The surface this nanobody covered was mostly helical, a mix of charged side chains, small residues and exposed hydrophobic spots, with a loop and a strand alongside. It belongs to 2,4-dihydroxyhept-2-ene-1,7-dioic acid aldolase from Alphaproteobacteria. Every structure and binding outcome here is a computed prediction, untested by experiment.

The target sequence: MTMKASVQTDHASKYLQQLCKHFAHKVSVQYTPEKGDVDFGFGNCLMTADEKTLSFVCHADDRPRLGKIEGIISIHLEKFAWREDLELKWNYS

The starting nanobody: EVQLVESGGGVVQPGGSLRLSCVASRIRYRLYFMAWYRQTPGNQRDWLATIYYRGDTEYADSVKGRFTVSRDNAKNTVYLQMNSLRPEDTALYYCRDLIFDYWGQGTLVTVSS

Folding the sequences together gives this model.
């Protein structure tokens, strides 16, 4: 199962790096200022950032596992982007 | 550390209704991805309902149509509305945070005449 989200922000690379740095303490992460690859074990999240957009593509075997990734990413982005009031709108396929 | 606290359990007659509540011990802790379970003596905990971050819900077949899980973000509370209660619904009811895997201590529901 796959879910996707994106948000518009001038700080996309900053947030990508904050998220990846945070997750690297506990799970396998590879990242640059423009791309992130987070392996949670039970699923994964690929991040991309350009000057205006932060995007997420996540994969897991079922809805509950995607739900966990959704919650983890959303909570931490809300904390890092507290000044901007960003809301992720996740789409499932 | 966060503790989850369930409330709203009690004794009710068959056909009755109860609403359970789940709150976190920390006032700013958000309840975004939550589930309800129940347990009878000698058995493992049974999953009943899930509410996701996006707000969509899922239910076990045994409670579908009778139980409704909901979230009030303003009150930072998750609810389980239980209608058309039956004696077999008698159990200890738990909420669980599915992001960080916290459990409450449970609230007892007894359905008897």
């Amino acid at each position: 199962m796959t879910m996707k989200a994106s948000v518009q922000t001038d700080h996309a690379s900053k947030y990508l790096q904050q998220l990846c740095k945070h997750f690297a303490h506990k799970v396998s992460v590879q990242y640059t200022p423009e791309k992130g690859d987070v392996d949670f074990g039970f699923g994964n999240c690929l991040m991309t950032a350009d000057e205006k957009t932060l995007s997420f593509v996540c994969h897991a075997d079922d809805r509950p596992r995607l739900g966990k990734i959704e919650g983890i990413i959303s909570i931490h982005l809300e904390k890092f982007a507290w000044r901007e009031d960003l809301e992720l709108k996740w789409n499932y396929s | 550390e966060v503790q989850l606290v369930e409330s709203g359990g009690g004794v009710v007659q068959p056909g009755g209704s109860l609403r359970l509540s789940c709150v976190a011990s920390r006032i700013r802790y958000r309840l975004y991805f939550m589930a309800w379970y129940r347990q009878t003596p000698g058995n493992q905990r049974d999953w009943l309902a899930t509410i996701y971050y996006r707000g969509d819900t899922e239910y076990a077949d045994s409670v579908k149509g009778r139980f409704t899980v909901s979230r009030d973000n303003a009150k930072n509370t998750v609810y389980l509305q239980m209608n058309s209660l039956r004696p077999e619904d008698t159990a200890l009811y738990y909420c669980r945070d599915l992001i960080f895997d916290y459990w409450g201590q449970g609230t007892l529901v007894t359905v008897s005449s």

Residues are numbered sequentially along each chain, without an antibody numbering scheme. The starting design reached the target through all three binding loops: Y32 and F33 in CDR1, Y52, Y53, R54 and D56 in CDR2, and I99 and F100 in CDR3. It served as the first lead, and each mutant was made from the current lead and compared with it.

F33A appeared highly detrimental to predicted binding. The CDR1 phenylalanine had rested against the target's P64, G67 and K68, and with alanine the complex could not be modelled reliably. Glycine leaves an open spot on a helix, and a methyl group was probably too small to cover it.

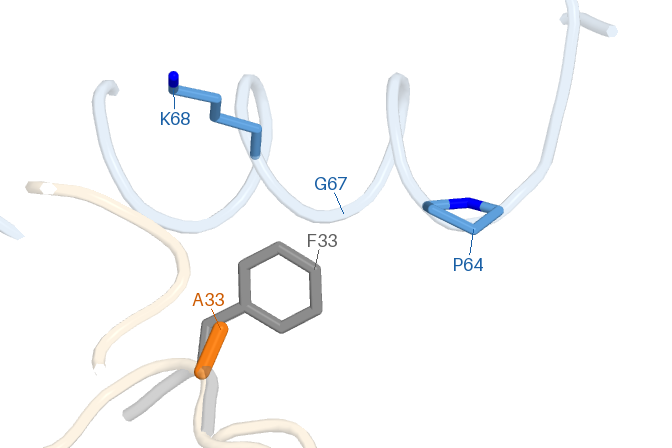
F33A laid onto the earlier pose near target P64, G67 and K68, with the old side chain gray, the new one orange and target residues blue. In every panel, a dashed line is a polar contact in that particular model; the text follows the consensus of the predictions, so the two can differ.

The predicted affinity of the Y53T mutant came out behind the lead's. This CDR2 tyrosine had touched the target's E70, S74 and W90 and hydrogen-bonded to E78. Threonine keeps a hydroxyl but presumably lacked the reach, and no dependable pose emerged.

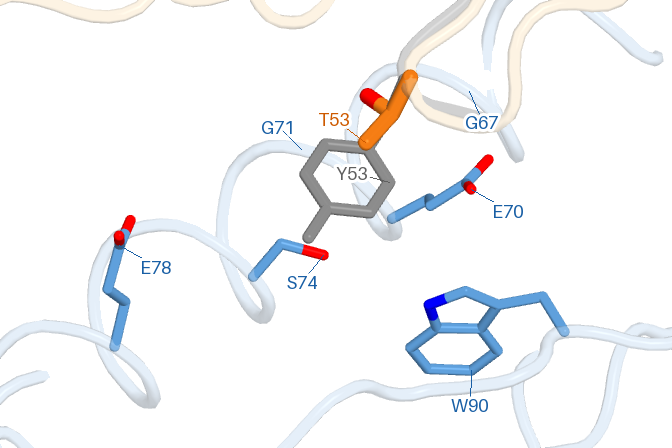
Y53T beside target E70, S74, E78 and W90.

Introducing Y52I brought a steep decline in predicted binding. The ring of Y52, also in CDR2, had lain over the target's R63, P64 and G67. The mutant's placement was uncertain, perhaps because a branched side chain cannot imitate a flat ring.

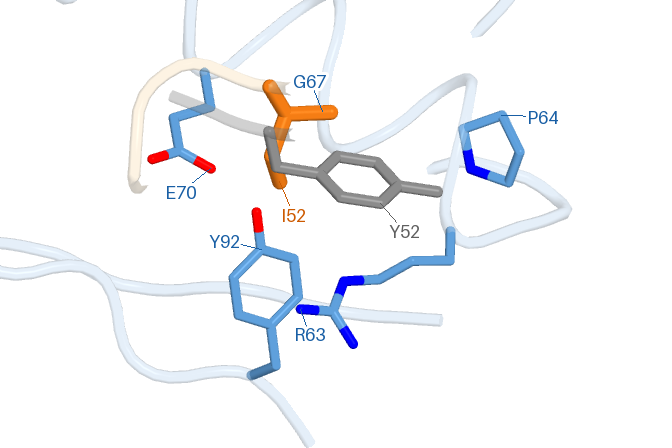
Y52I with target R63, P64 and G67.

Y52Q also looked very damaging in the model, which found no convincing pose. Glutamine is polar and flexible, and likely offered too little surface to the target's R63, P64 and G67.

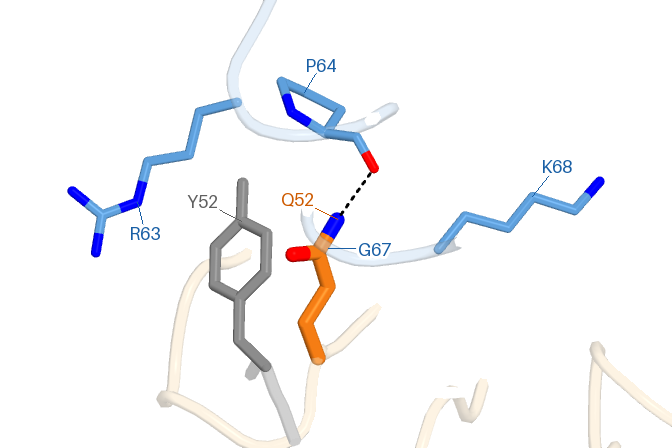
Y52Q near target R63, P64, G67 and K68.

For D56Q, computed affinity fell far behind the lead's. The CDR2 aspartate had formed a salt bridge with the target's R63. Glutamine can hydrogen-bond but has no charge, and the loss of a reliable pose suggested that the charge mattered.

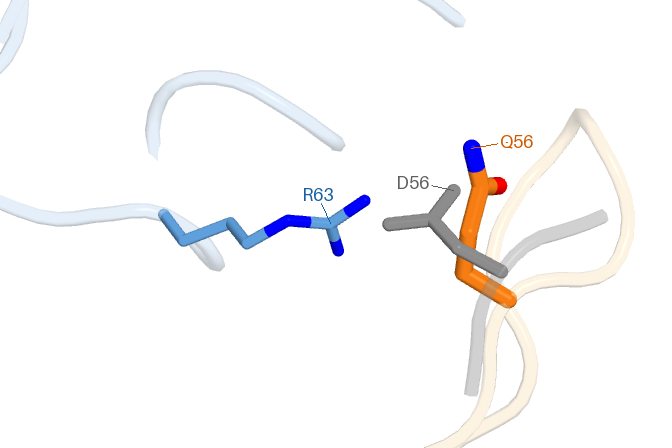
D56Q next to target R63.

Making F33S/F100D produced a large drop in predicted binding and left the pose unresolved. F33 had covered the target's P64, G67 and K68, while F100 in CDR3 had leaned on I75. Both rings became small polar groups, so the blame could not be divided.

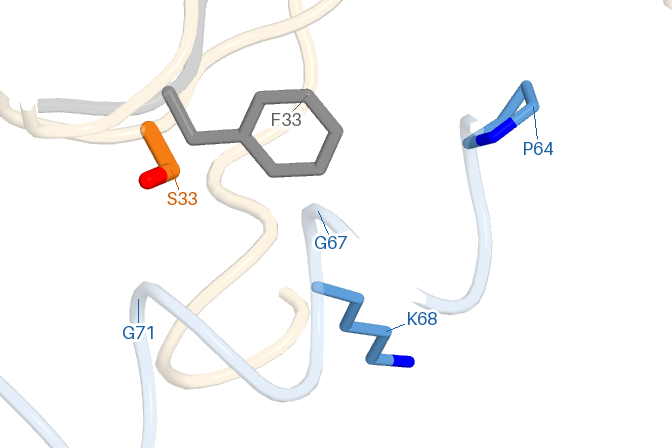
F33S with target P64, G67, K68 and G71.

Y53W appeared strongly detrimental to modelled binding, with no trustworthy pose. Tryptophan is bulkier than tyrosine and lacks the hydroxyl that had bonded to the target's E78. Evidently an aromatic ring alone was not enough beside E70, S74 and W90.

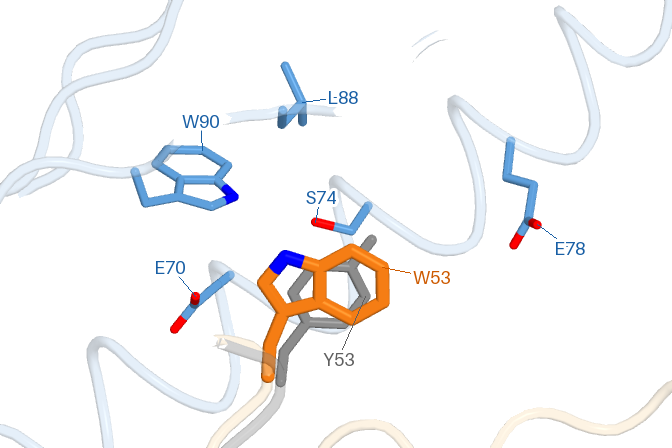
Y53W among target E70, S74, E78, L88 and W90.

The predicted affinity of R28G came out ahead, and this mutant became the current lead. Neither arginine nor glycine at this CDR1 position kept a consistent contact with the target, so contacts did not explain the gain. Glycine may have let the loop settle differently.

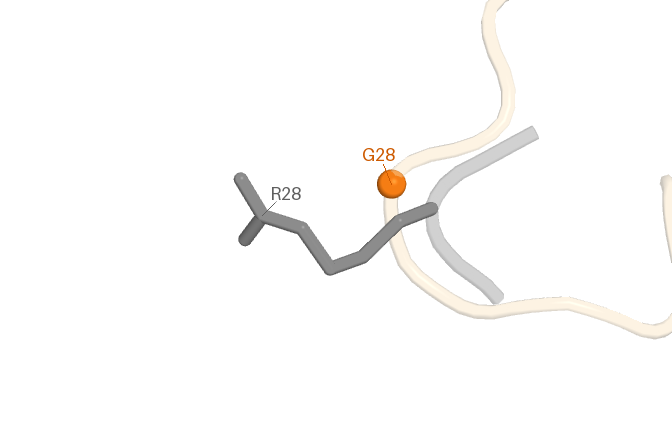
R28G, with no target residue close enough to draw.

Introducing Y53R/I99V improved predicted binding, and both changes were carried forward. Like the tyrosine, R53 touched the target's E70 and S74. It left W90 but formed salt bridges with E70 and E78 and hydrogen bonds to S74 and the L88 backbone, a natural fit for a long cation among acids. In CDR3, I99 had touched the target's G71 and I75, whereas the smaller valine met G71 and I72.

Elsewhere, binder F100 reached target H76 and binder D101 paired with target K68. The binder's R30 lost its salt bridge to E78, and R54 its backbone hydrogen bond to E70. This mutant alone could not show which change deserved the credit.

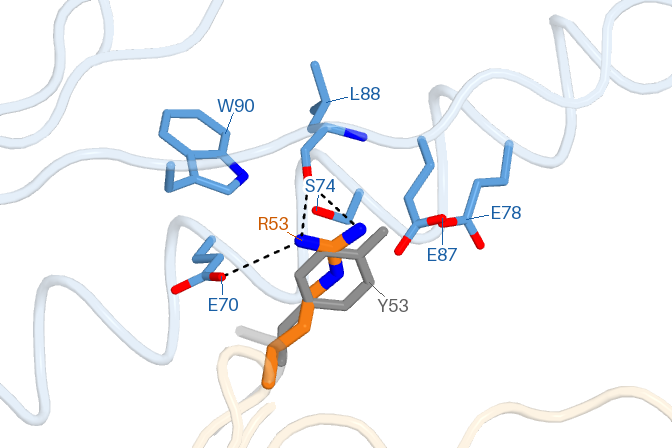
Y53R with target E70, S74, E78, E87, L88 and W90.

F100R appeared detrimental to predicted binding. The phenylalanine had nestled against the target's I75 and H76, but arginine only grazed I75. A charged tip was probably a poor substitute for a ring on this largely nonpolar spot.

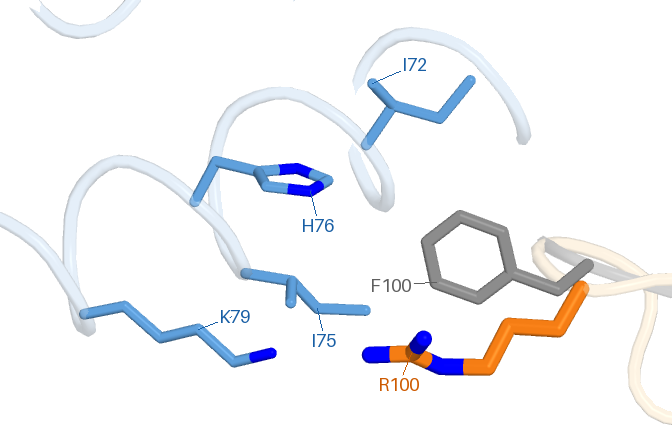
F100R near target I72, I75, H76 and K79.

The modelled affinity of R53Y/D56Q came out far behind the current lead's, and its pose was unreliable. The changes removed the charges that had paired R53 with the target's E70 and E78, and D56 with R63. D56Q had already been costly alone, so this said little about position 53.

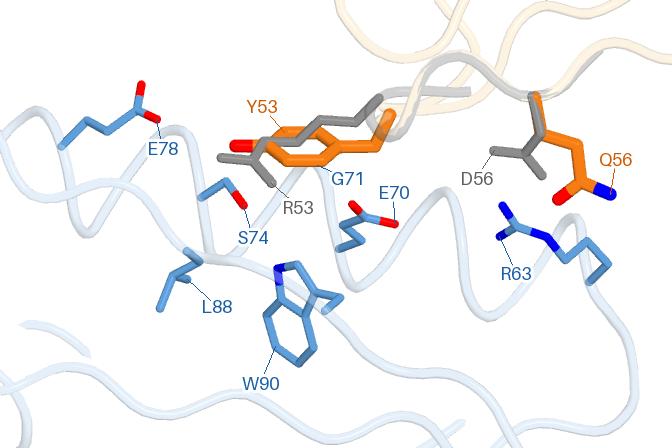
R53Y/D56Q laid onto the earlier pose, with target R63, E70, S74 and E78.

Introducing Y32I gave no real shift in predicted binding, and the lead kept its tyrosine. That CDR1 ring had touched the target's S74, I75 and E78, with a hydrogen bond to E78. Isoleucine sat against G71 and I75 instead, while binder R30 regained its salt bridge to E78 and binder Y52 slipped off G67. Hydrophobic contact, perhaps helped by R30, seemed to be enough.

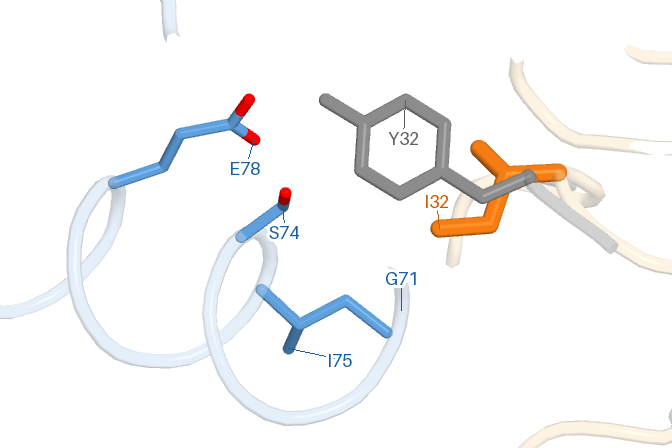
Y32I with target G71, S74, I75 and E78.

R53K appeared inconsequential for computed binding, so arginine stayed. Lysine still lay against the target's E70 and S74, though without arginine's salt bridges and hydrogen bonds. A long, positive side chain near these acids may have mattered more than any particular bond.

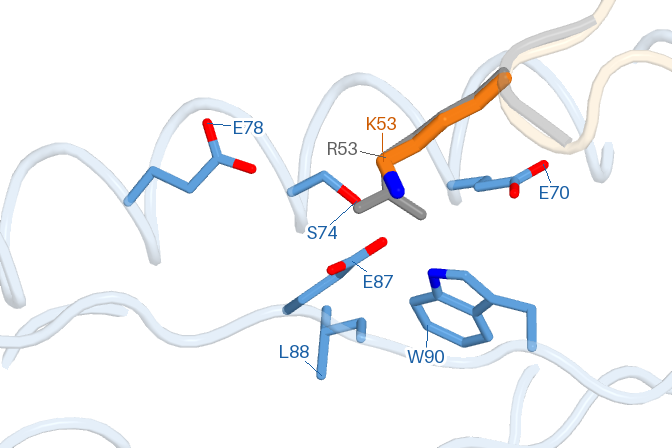
R53K near target E70, S74, E78 and E87.

The predicted affinity of R54Y fell well behind the lead's, with no credible pose. R54 in CDR2 had touched the target's Y92 while sitting close to the like charge of R63. Removing that repulsion might have been expected to help, and the contacts did not explain the loss.

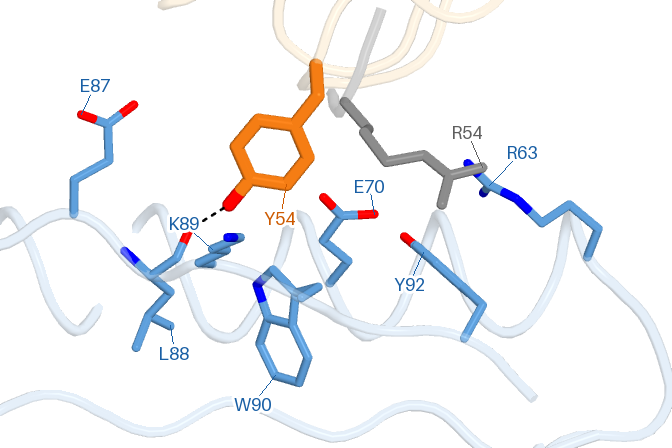
R54Y with target R63, E70, W90 and Y92.

Introducing Y52D caused a sharp decline in predicted binding and left the placement uncertain. Aspartate could in principle pair with the target's R63, but it gave up the ring over P64 and G67. With isoleucine and glutamine also faring badly, the tyrosine's broad, flat face seemed to be what counted.

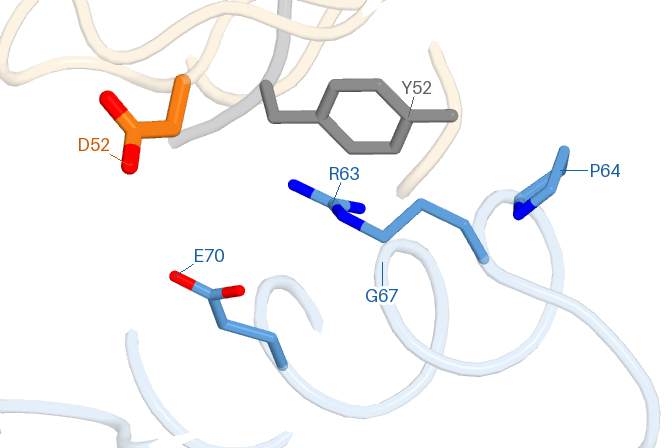
Y52D beside target R63, P64, G67 and E70.

R53Y, this time alone, appeared highly detrimental to modelled binding. Tyrosine kept contact with the target's E70 and S74 but made none of arginine's polar bonds. Binder R30 recovered its salt bridge to E78, while binder Y32 lost touch with that residue. Because V99 was still present, this pointed to arginine as the likely source of the earlier gain from Y53R/I99V.

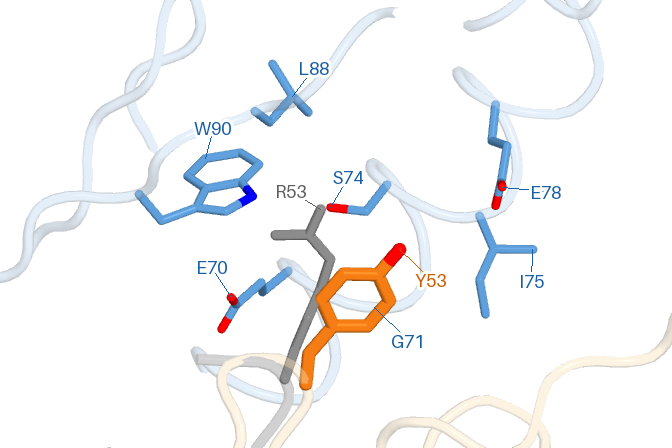
R53Y with target E70, S74, E78 and L88.

The predicted affinity of F33L came out far ahead, making it the current lead. Leucine stayed on the target's G67 and K68 and let go of P64. Nearby, binder Y29 gained contact with target I75, and binder R30 settled against E78 with a salt bridge. R53 gave up its E70 salt bridge, its S74 contact and its bond to the L88 backbone. Given the result with alanine, leucine may have kept enough hydrophobic bulk while letting CDR1 sit more closely.

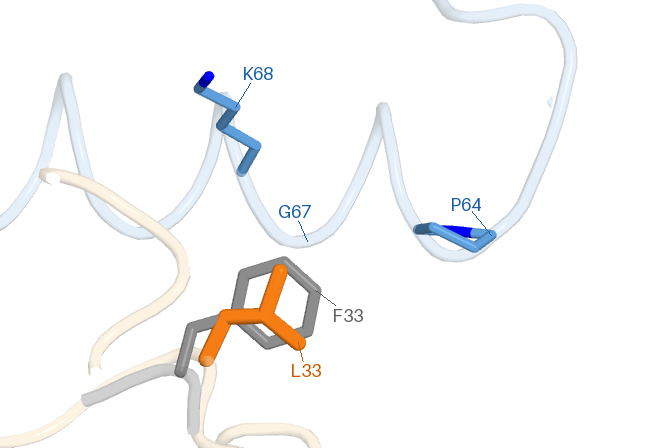
F33L with target P64, G67 and K68.

Introducing Y32N led to a large fall in predicted binding, with no dependable pose. In this lead the tyrosine spread across the target's E70, G71, S74, I75 and E78 and hydrogen-bonded to E78. Isoleucine had been tolerated in an earlier lead, so asparagine probably lacked the necessary nonpolar surface.

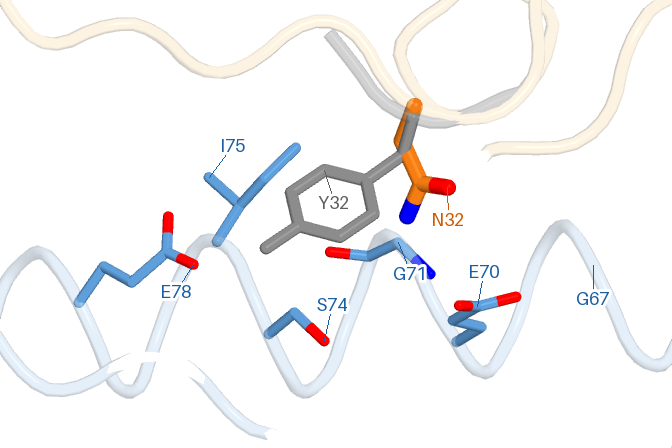
Y32N laid onto the earlier pose near target E70, G71, S74, I75 and E78.

R30Y appeared very harmful to predicted binding. This CDR1 arginine had formed salt bridges with the target's E78, D85 and E87 and a hydrogen bond to the L86 backbone, whereas tyrosine merely brushed I75 and E78. The binder's Y29 also lost I75, Y32 lost its packing against E78, and R53 lost a salt bridge to E87. New bonds from binder R54 to the target's W90 backbone and from binder D101 to K68 did not compensate. This acidic cluster apparently called for a positive charge.

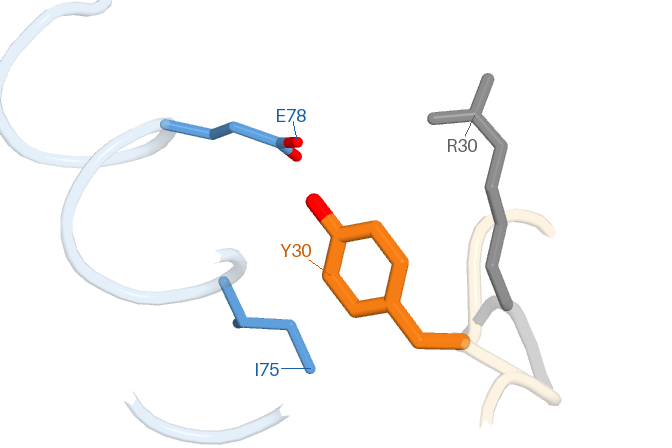
R30Y near target I75 and E78, with the old binder laid onto the new pose.

The best design overall carried R28G/F33L/Y53R/I99V. It had a confidently modelled interface and was predicted to bind far better than the starting nanobody.

Its sequence: EVQLVESGGGVVQPGGSLRLSCVASRIGYRLYLMAWYRQTPGNQRDWLATIYRRGDTEYADSVKGRFTVSRDNAKNTVYLQMNSLRPEDTALYYCRDLVFDYWGQGTLVTVSS

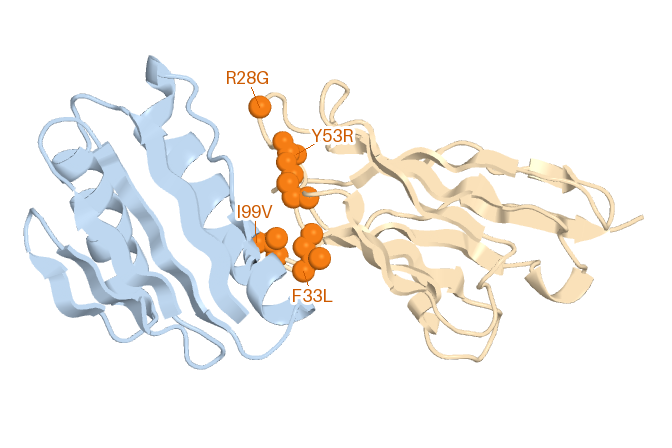
The final complex, with the target pale blue, the binder pale orange and side chains that differ from the start as orange spheres.

Against this target, the predictions favor hydrophobic cover along the helix with matching charges on either side. On the binder, that means tyrosine at 52 over the target's R63, P64 and G67, leucine at 33 against G67 and K68, tyrosine or possibly isoleucine at 32 by G71 and I75, and phenylalanine at 100 on I75 and H76. The target's acidic E70, E78, D85 and E87 are best met by arginine at binder position 30 and arginine or lysine at 53, while its R63 is best met by aspartate at 56. The models also favor keeping binder R54 and placing glycine at 28, for reasons the contacts do not reveal. Valine at 99 fits, but was never shown to help by itself.

The changes to avoid in the binder are small side chains at 32 and 33, loss of the ring at 52 or 100, loss of the charge at 56, threonine or tryptophan at 53, and tyrosine in place of the arginines at 30, 53 and 54.